The binder, an antibody Fv, covered a largely helical surface of a carrier domain-containing protein from Aquirufa. The site took in the start of the target chain, a pair of glutamates and a hydrophobic patch bordered by polar residues. All structures and binding effects described here were predicted by computation, and none was measured.

Target sequence: MNFKHWLITQIASEASIAEEEVDCDMAFEHFNLDSLSIVSISFEMESVFQLENVDPSLFSEFNTINKLCVWMENQQ

Starting design: VH: QVQLVQSGAEVKKPGASVKVSCKAFGYTFTFYPMHWVRQAPGQGLEWVGWIDPEDGETNYAQKFQGRVTMTRDTSISTAYMELSRLRSDDTAVYYCARDFNGLDAADIWGQGTMVTVSS VL: DIQMTQSPSSVSASVGDRVTIACRASESIDNGLNWYQQRPGKAPQLLIYAASRLKSGVPSRFSGSGSGTDFTLTINSLQPEDFATYYCQQNKKLPLTFGGGTKLEIK

In silico complex, binder last:
């Protein structure tokens, strides 16, 4: 599994930008994502990786792709 | 549009090596791992390994360890698979396939390269 | 290595039929199961990932279910283009492994 690549594809899709424009060290609040997008990514993350309790607040606590990827790796 | 184009068919003798190329079009080559999968005539699919084009990291199925080398040239968006010490049971179609969103699935496949190993 | 067992190895069916194909893993793979369709002379195409998620552009007559060790692919209302060989593949552990395939033929 490559959590970083998965996150890049989800952010690019929700923000309607090209994958090469996704800066993995940019805070999520600087992408044009609404709260429904964050909730949607949280549900997909739970489903695809069978994670429990993926709260949208994780995107504030681990506020970049690189930080959130480290958290996801620790759930394995 | 996204596609993978592979090099042409090869006929080899036992003991030789073959190097198959796979050129990527329509996407950022370094963002997606590339899988190699083979299929013997009339048989199922067998995973050979993958390469991460960003850093060149590889992972090979144990059965091919020591005989397969996967490389890439990022300047021309091309992945390569070299298989050495060929034997007749290496006769197969070899596919490159782009990883699907980091999920160890393959969504974009090359057209396949037939490698025939015969005495 | 995780062994993937598909059944049946072949099935004959008519346009409009419902067909179910089974795939069993030798150990739990959670939802880490993908399904591919391969038409004669063509490369495989991804149909389903994460056991039940339809790849974009795949017709809704395809569905996947199961978790753990037992999985199914169901095709509702077969179409002429659905006559192909189907493979399951696990992604829980390396090496990635495929089932032996199920050939779906026109009756």
């Amino acid at each position: 599994m490559n959590f970083k690549h998965w996150l890049i594809t989800q952010i690019a899709s929700e923000a309607s930008i090209a994958e090469e424009e996704v800066d993995c060290d940019m805070a999520f609040e600087h992408f044009n994502l609404d709260s429904l997008s964050i909730v949607s990514i949280s549900f997909e993350m739970e489903s695809v990786f069978q994670l429990e309790n993926v709260d949208p607040s994780l995107f504030s606590e681990f506020n970049t792709i690189n930080k959130l990827c480290v958290w996801m790796e620790n759930q394995q | 549009q996204v596609q993978l184009v592979q090099s042409g068919a090869e006929v080899k003798k036992p003991g030789a090596s073959v190097k198959v190329s796979c050129k990527a079009f329509g996407y950022t080559f370094t963002f997606y791992p590339m899988h190699w999968v083979r299929q013997a005539p009339g048989q199922g699919l067998e995973w050979v390994g993958w390469i991460d084009p960003e850093d060149g990291e590889t992972n090979y199925a144990q059965k091919f360890q020591g005989r397969v080398t996967m490389t890439r040239d990022t300047s021309i968006s091309t992945a390569y698979m070299e298989l050495s010490r060929l034997r007749s049971d290496d006769t197969a179609v070899y596919y490159c396939a782009r990883d699907f969103n980091g999920l160890d699935a393959a969504d974009i496949w090359g057209q396949g390269t037939m490698v025939t190993v015969s005495s | 290595d995780i062994q993937m067992t598909q059944s049946p190895s072949s099935v004959s069916a008519s346009v409009g039929d419902r067909v179910t194909i089974a795939c069993r893993a030798s150990e739990s793979i959670d939802n880490g199961l993908n399904w591919y369709q391969q038409r004669p002379g063509k490369a495989p195409q991804l149909l389903i990932y994460a056991a039940s998620r339809l790849k974009s552009g795949v017709p809704s007559r395809f569905s996947g279910s199961g978790s753990g060790t037992d999985f199914t692919l169901t095709i509702n209302s077969l179409q002429p283009e659905d006559f192909a060989t189907y493979y399951c593949q696990q992604n829980k552990k390396l090496p990635l492994t495929f089932g032996g395939g199920t050939k779906l033929e026109i009756k």

Numbering is sequential along each chain. Binder residues are labelled heavy or light, and all others belong to the target. Each variant was built on the current lead, initially the starting design, and compared with it.

The first variant carried heavy Y32->R + light G32->Y. The heavy tyrosine had rested against target E19 and hydrogen-bonded to it, while the light glycine had made no stable contact. Computationally, the variant bound far more favorably than the starting design and became the current lead. Heavy R32 formed a salt bridge with E19, and light Y32 lay against M1 and F49. Charge pairing and added hydrophobic burial were both plausible contributors, but this comparison did not separate them.

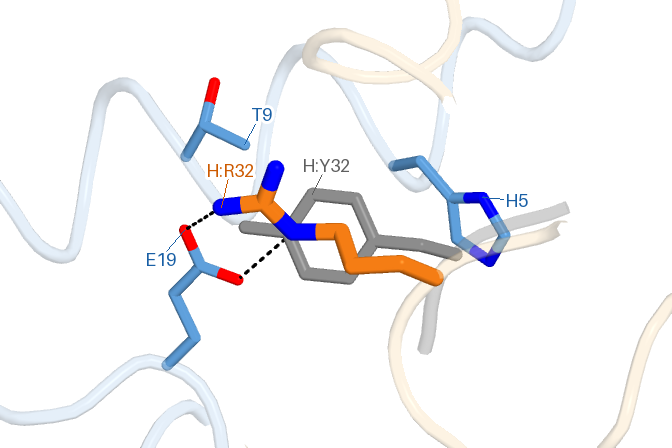
Heavy Y32->R beside target H5, T9 and E19, with the old side chain in gray, the new one in orange and target residues in blue. Throughout, dashed lines are the polar contacts of just the one model drawn; only those that persist from model to model count as bonds in the text.

In heavy L103->F + light D30->H, the original leucine had sat among target M1, W6, V48 and F49, and the aspartate had only grazed Q50. With these substitutions, binding was expected to weaken greatly, and the lead was kept. Neither new side chain could be placed reliably, so the contacts offered no explanation.

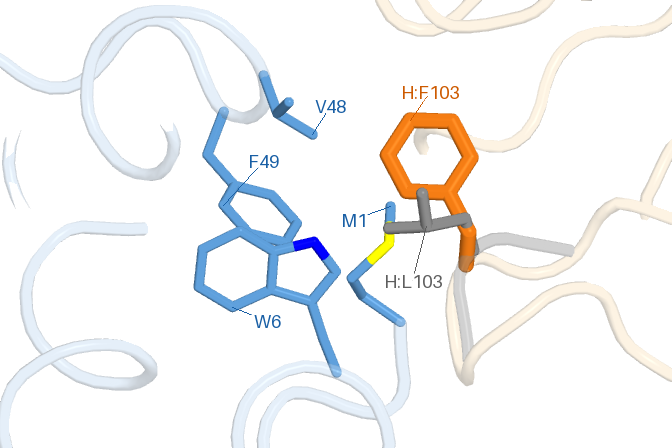
Heavy L103->F with target M1, W6, V48 and F49.

Heavy N101->D + light Y32->G replaced an asparagine that touched target T9 and shared a backbone hydrogen bond with W6, along with the tyrosine covering M1 and F49. The predicted effect was reduced binding, and neither substitution was retained. Heavy D101 preserved the asparagine's contacts, whereas light G32 had no steady partner. Loss of the aromatic cover was a likely cause, although the added charge could also have mattered.

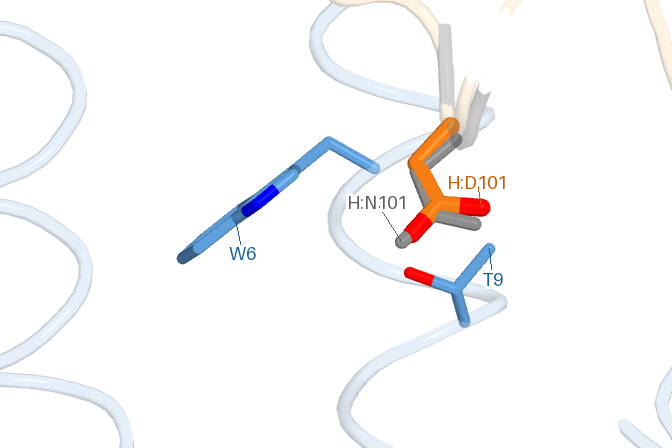
Heavy N101->D with target W6 and T9.

Heavy D104->E + light Y32->K altered the aspartate hydrogen-bonded to the target M1 backbone and the tyrosine lying on M1 and F49. Carrying both, the binder formed a weaker modelled interaction than the current lead, which stayed in place. Heavy E104 maintained the hydrogen bond, but light K32 reached only M1. A flexible, charged lysine may have suited this patch less well than a ring, though its effect was not isolated.

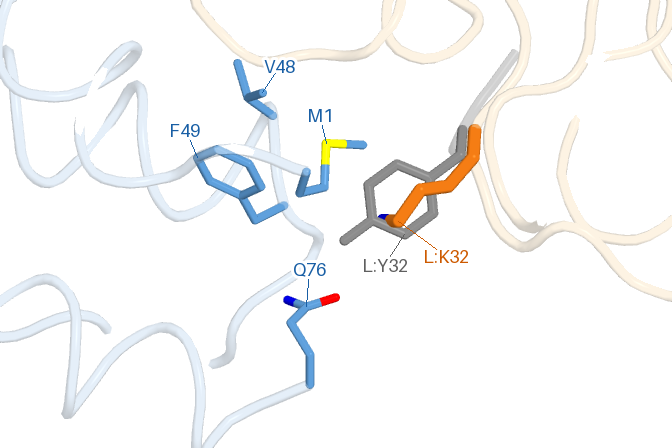
Light Y32->K with target M1, V48, F49 and Q76.

In heavy P33->Y + light Y32->F, the proline had touched target H5, and the light tyrosine M1 and F49. The computed binding compared favorably with that of the current lead, and both substitutions were carried forward. Heavy Y33 contacted N2 and H5 and hydrogen-bonded to N2, while light F32 still covered M1 and F49. The added reach to N2 may have outweighed the hydrogen bonds that light N31 lost to V48 and Q50.

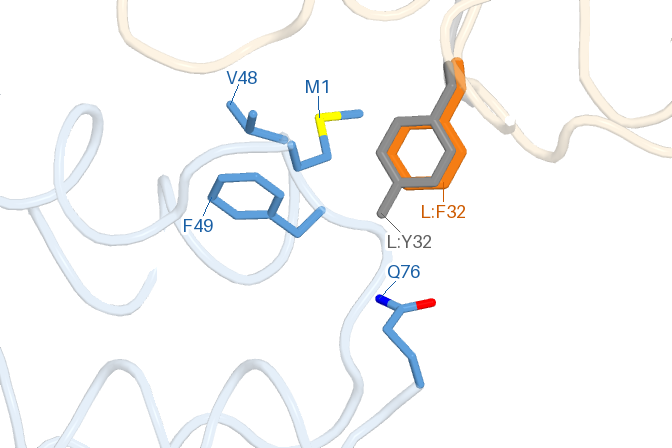
Light Y32->F with target M1, V48, F49 and Q76.

Light F32->Y + light R53->L changed the ring on target M1 and F49, together with an arginine that had formed a salt bridge with E44, hydrogen-bonded to S47 and touched V48. With this pair applied, binding was predicted to strengthen, and the variant became the current lead. Light Y32 added a hydrogen bond to Q76, light L53 lay against V48, and light N31 recovered its bonds to V48 and Q50. The E44 salt bridge thus appeared dispensable, although the gain could have come from the hydroxyl, the leucine or both.

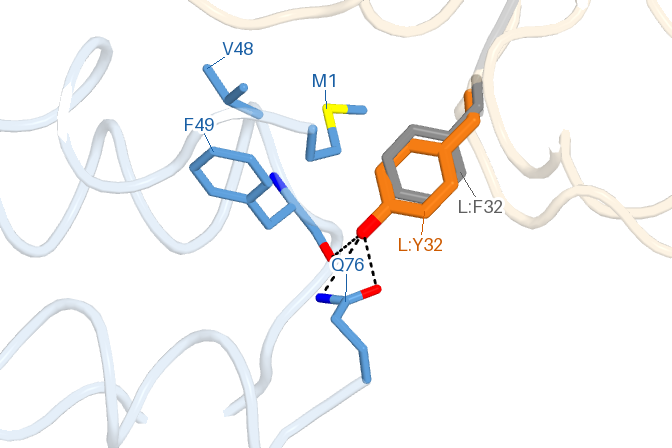
Light F32->Y with target M1, V48, F49 and Q76.

Heavy D104->L alone replaced the aspartate that hydrogen-bonded to the target M1 backbone. The substitution sharply reduced predicted binding and was dropped. Heavy L104 still touched M1, but its side chain could not accept a hydrogen bond. Because the two residues are similar in size, the result suggested that this backbone needed a polar partner.

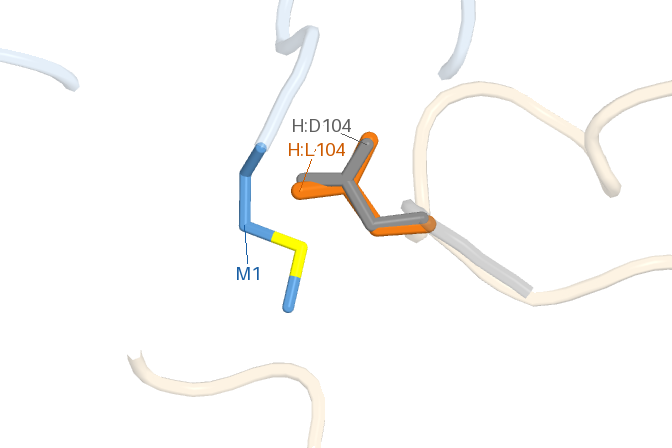
Heavy D104->L with target M1.

In heavy N101->Q + light N31->I, the heavy asparagine had touched target T9. The light asparagine had hydrogen-bonded to the S47 and V48 backbone and, through its own backbone, to Q50. The variant's modelled interaction was much weaker than that of the current lead, which was retained. Heavy Q101 gained hydrogen bonds to W6 and Q10, but light I31 merely rested on Q50, and neighboring light Y32 lost F49 and Q76. The light asparagine's bonds had probably helped seat that loop, although a cost from the glutamine was not excluded.

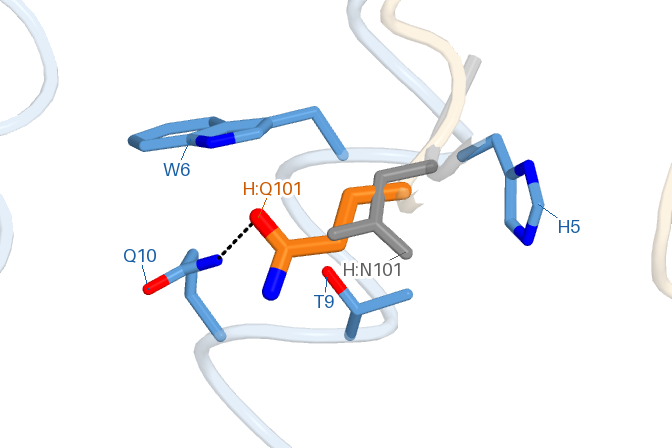
Heavy N101->Q with target H5, W6, T9 and Q10.

Heavy R32->Y + light Y32->K exchanged the arginine that now engaged both target H5 and E19, and the tyrosine that contacted M1, F49 and Q76. Computationally, this binder bound far less favorably than the current lead and was set aside. Heavy Y32 offered E19 a hydrogen bond in place of the salt bridge, and light K32 contacted only M1. The loss of charge pairing and of aromatic packing may both have contributed.

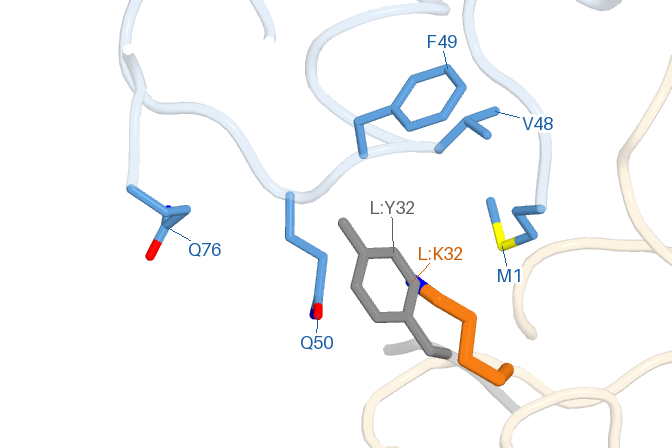
Light Y32->K with target M1, V48, F49, Q50 and Q76.

Light D30->R reversed the charge of a residue that had made only glancing contact with target Q50. With this substitution, binding was expected to strengthen, and the variant became the current lead. Light R30 hydrogen-bonded to the backbone of F49 and Q50. Its length and donor groups probably suited the carbonyls exposed at the end of the helix, to which aspartate could not donate.

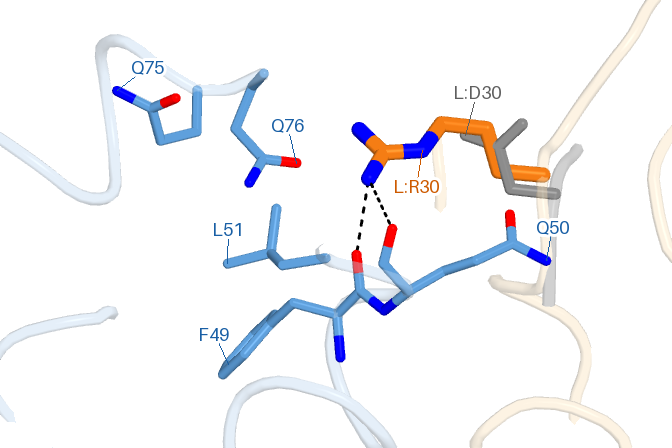
Light D30->R with target F49, Q50, L51, Q75 and Q76.

Light R30->H replaced the arginine bonded to the target F49 and Q50 backbone. It reduced predicted binding, so the arginine stayed. Light H30 only brushed Q50, as the aspartate had. Histidine can donate a hydrogen bond, but it was apparently too short to do so here.

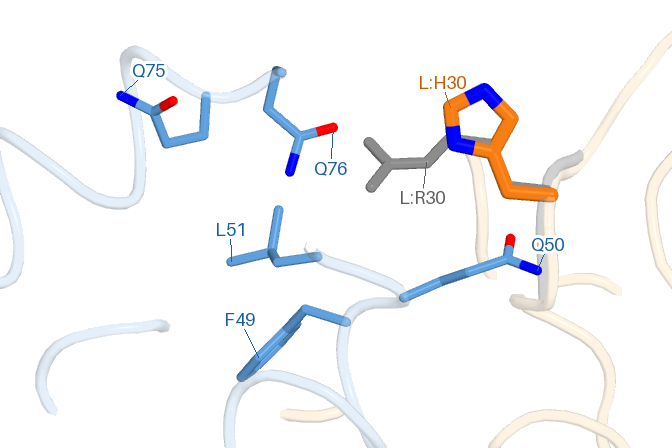
Light R30->H with target F49, Q50, L51, Q75 and Q76.

In heavy F31->R + heavy L103->M, the phenylalanine had lain across target E19 and E20, with its backbone bonded to H5, and the leucine had contacted W6, V48 and F49. Carrying the pair, the binder formed a far weaker computed interaction than the current lead and was not taken further. Heavy R31 kept H5 and E20 but lost E19, forming no salt bridge. Heavy M103 kept W6 and V48 but traded F49 for M1. Either flexible side chain may have fitted less snugly than its predecessor.

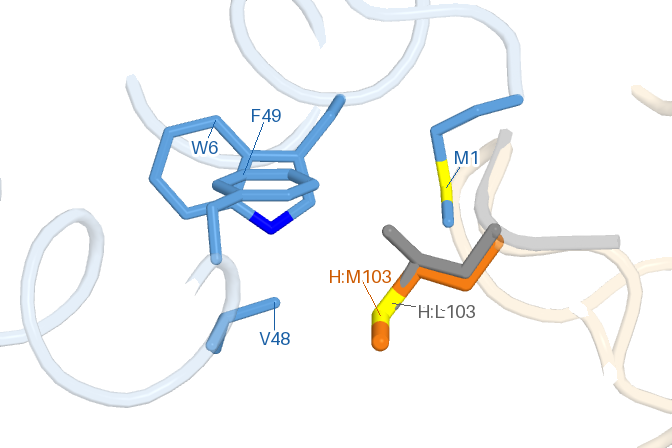
Heavy L103->M with target M1, W6, V48 and F49.

Heavy R32->Y, made on its own, replaced the arginine that paired with target E19 and hydrogen-bonded to H5. The computed binding was much less favorable, and the lead was unchanged. Heavy Y32 touched both residues and hydrogen-bonded to E19, but the salt bridge and the bond to H5 were gone. Some light-chain contacts with V48 and F49 also lapsed. This comparison isolated a large contribution from the arginine, most likely through its positive charge.

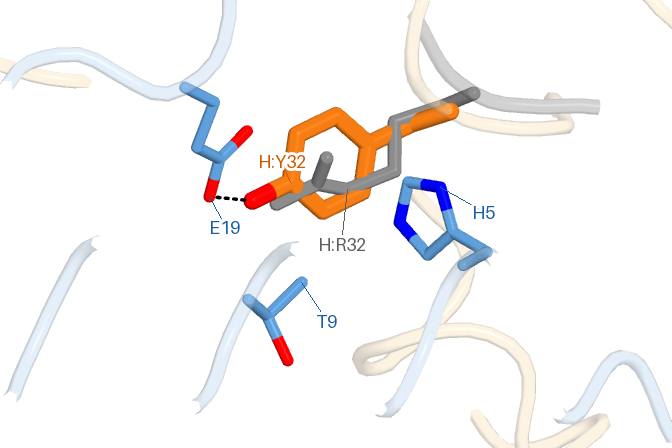
Heavy R32->Y with target H5, T9 and E19.

Heavy D104->E + light R30->H changed side chains bonded to the target backbone, the former at M1 and the latter at F49 and Q50. With both applied, binding was predicted to weaken greatly, and neither was kept. Heavy E104 held its hydrogen bond and also leaned on M1, while light H30 scarcely reached Q50. The decline exceeded that for light R30->H alone, suggesting that the longer glutamate had a cost, which its contacts did not explain.

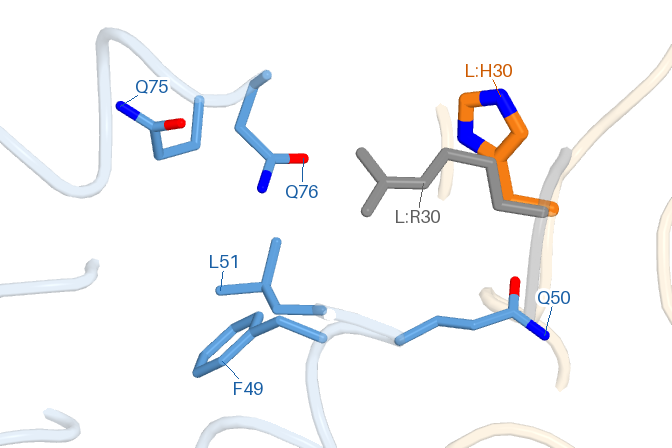
Light R30->H with target F49, Q50, L51, Q75 and Q76.

In heavy G102->F + light Y32->E, the glycine backbone had hydrogen-bonded to target N2 and H5, and the tyrosine had engaged M1, F49 and Q76. The substitutions sharply reduced modelled binding, and the lead was retained. Heavy F102 lay against H5 and T9 without the backbone bonds, heavy F31 and heavy R32 lost their hydrogen bonds to H5, and light E32 touched only M1. Added bulk may have displaced the heavy-chain loop, while a carboxylate was probably a poor cover for the hydrophobic patch.

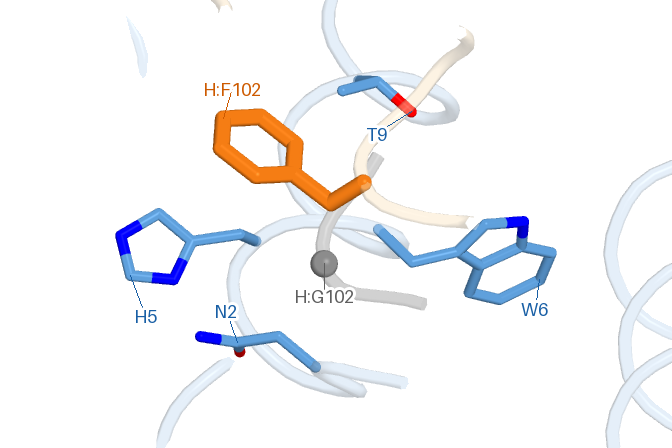
Heavy G102->F with target N2, H5, W6 and T9.

The best design overall carried heavy Y32->R + heavy P33->Y + light D30->R + light G32->Y + light R53->L, and it was predicted to bind far more favorably than the start, with a confidently modelled interface.

Final design: VH: QVQLVQSGAEVKKPGASVKVSCKAFGYTFTFRYMHWVRQAPGQGLEWVGWIDPEDGETNYAQKFQGRVTMTRDTSISTAYMELSRLRSDDTAVYYCARDFNGLDAADIWGQGTMVTVSS VL: DIQMTQSPSSVSASVGDRVTIACRASESIRNYLNWYQQRPGKAPQLLIYAASLLKSGVPSRFSGSGSGTDFTLTINSLQPEDFATYYCQQNKKLPLTFGGGTKLEIK

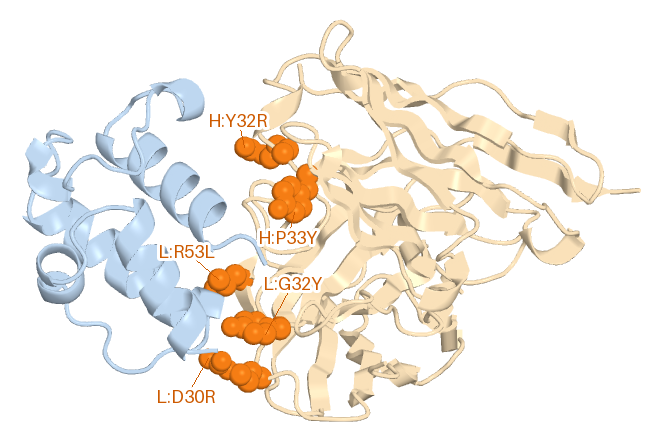
The final complex, with the target in pale blue, the binder in pale orange and side chains that differ from the start as orange spheres.

For this target, the predictions most clearly favored three side chains, each tested by single substitution: arginine at heavy 32 to pair with E19, aspartate at heavy 104 to bond to the M1 backbone, and arginine at light 30 to reach the F49 and Q50 backbone. Paired substitutions gave less direct support to an aromatic ring at light 32 over M1 and F49, leucine at heavy 103 among W6, V48 and F49, and phenylalanine at heavy 31 across E19 and E20. They likewise pointed to glycine at heavy 102 and asparagine at light 31, both of which bonded to the target backbone. Tyrosine at heavy 33 and leucine at light 53 accompanied predicted gains but were never tested alone.

The predictions disfavored tyrosine at heavy 32, a nonpolar replacement for heavy D104, and the shorter aspartate or histidine at light 30. With less certainty, they also argued against glutamate at heavy 104, bulk at heavy 102, phenylalanine or methionine at heavy 103, a nonpolar residue at light 31, and glycine or a charged side chain at light 32.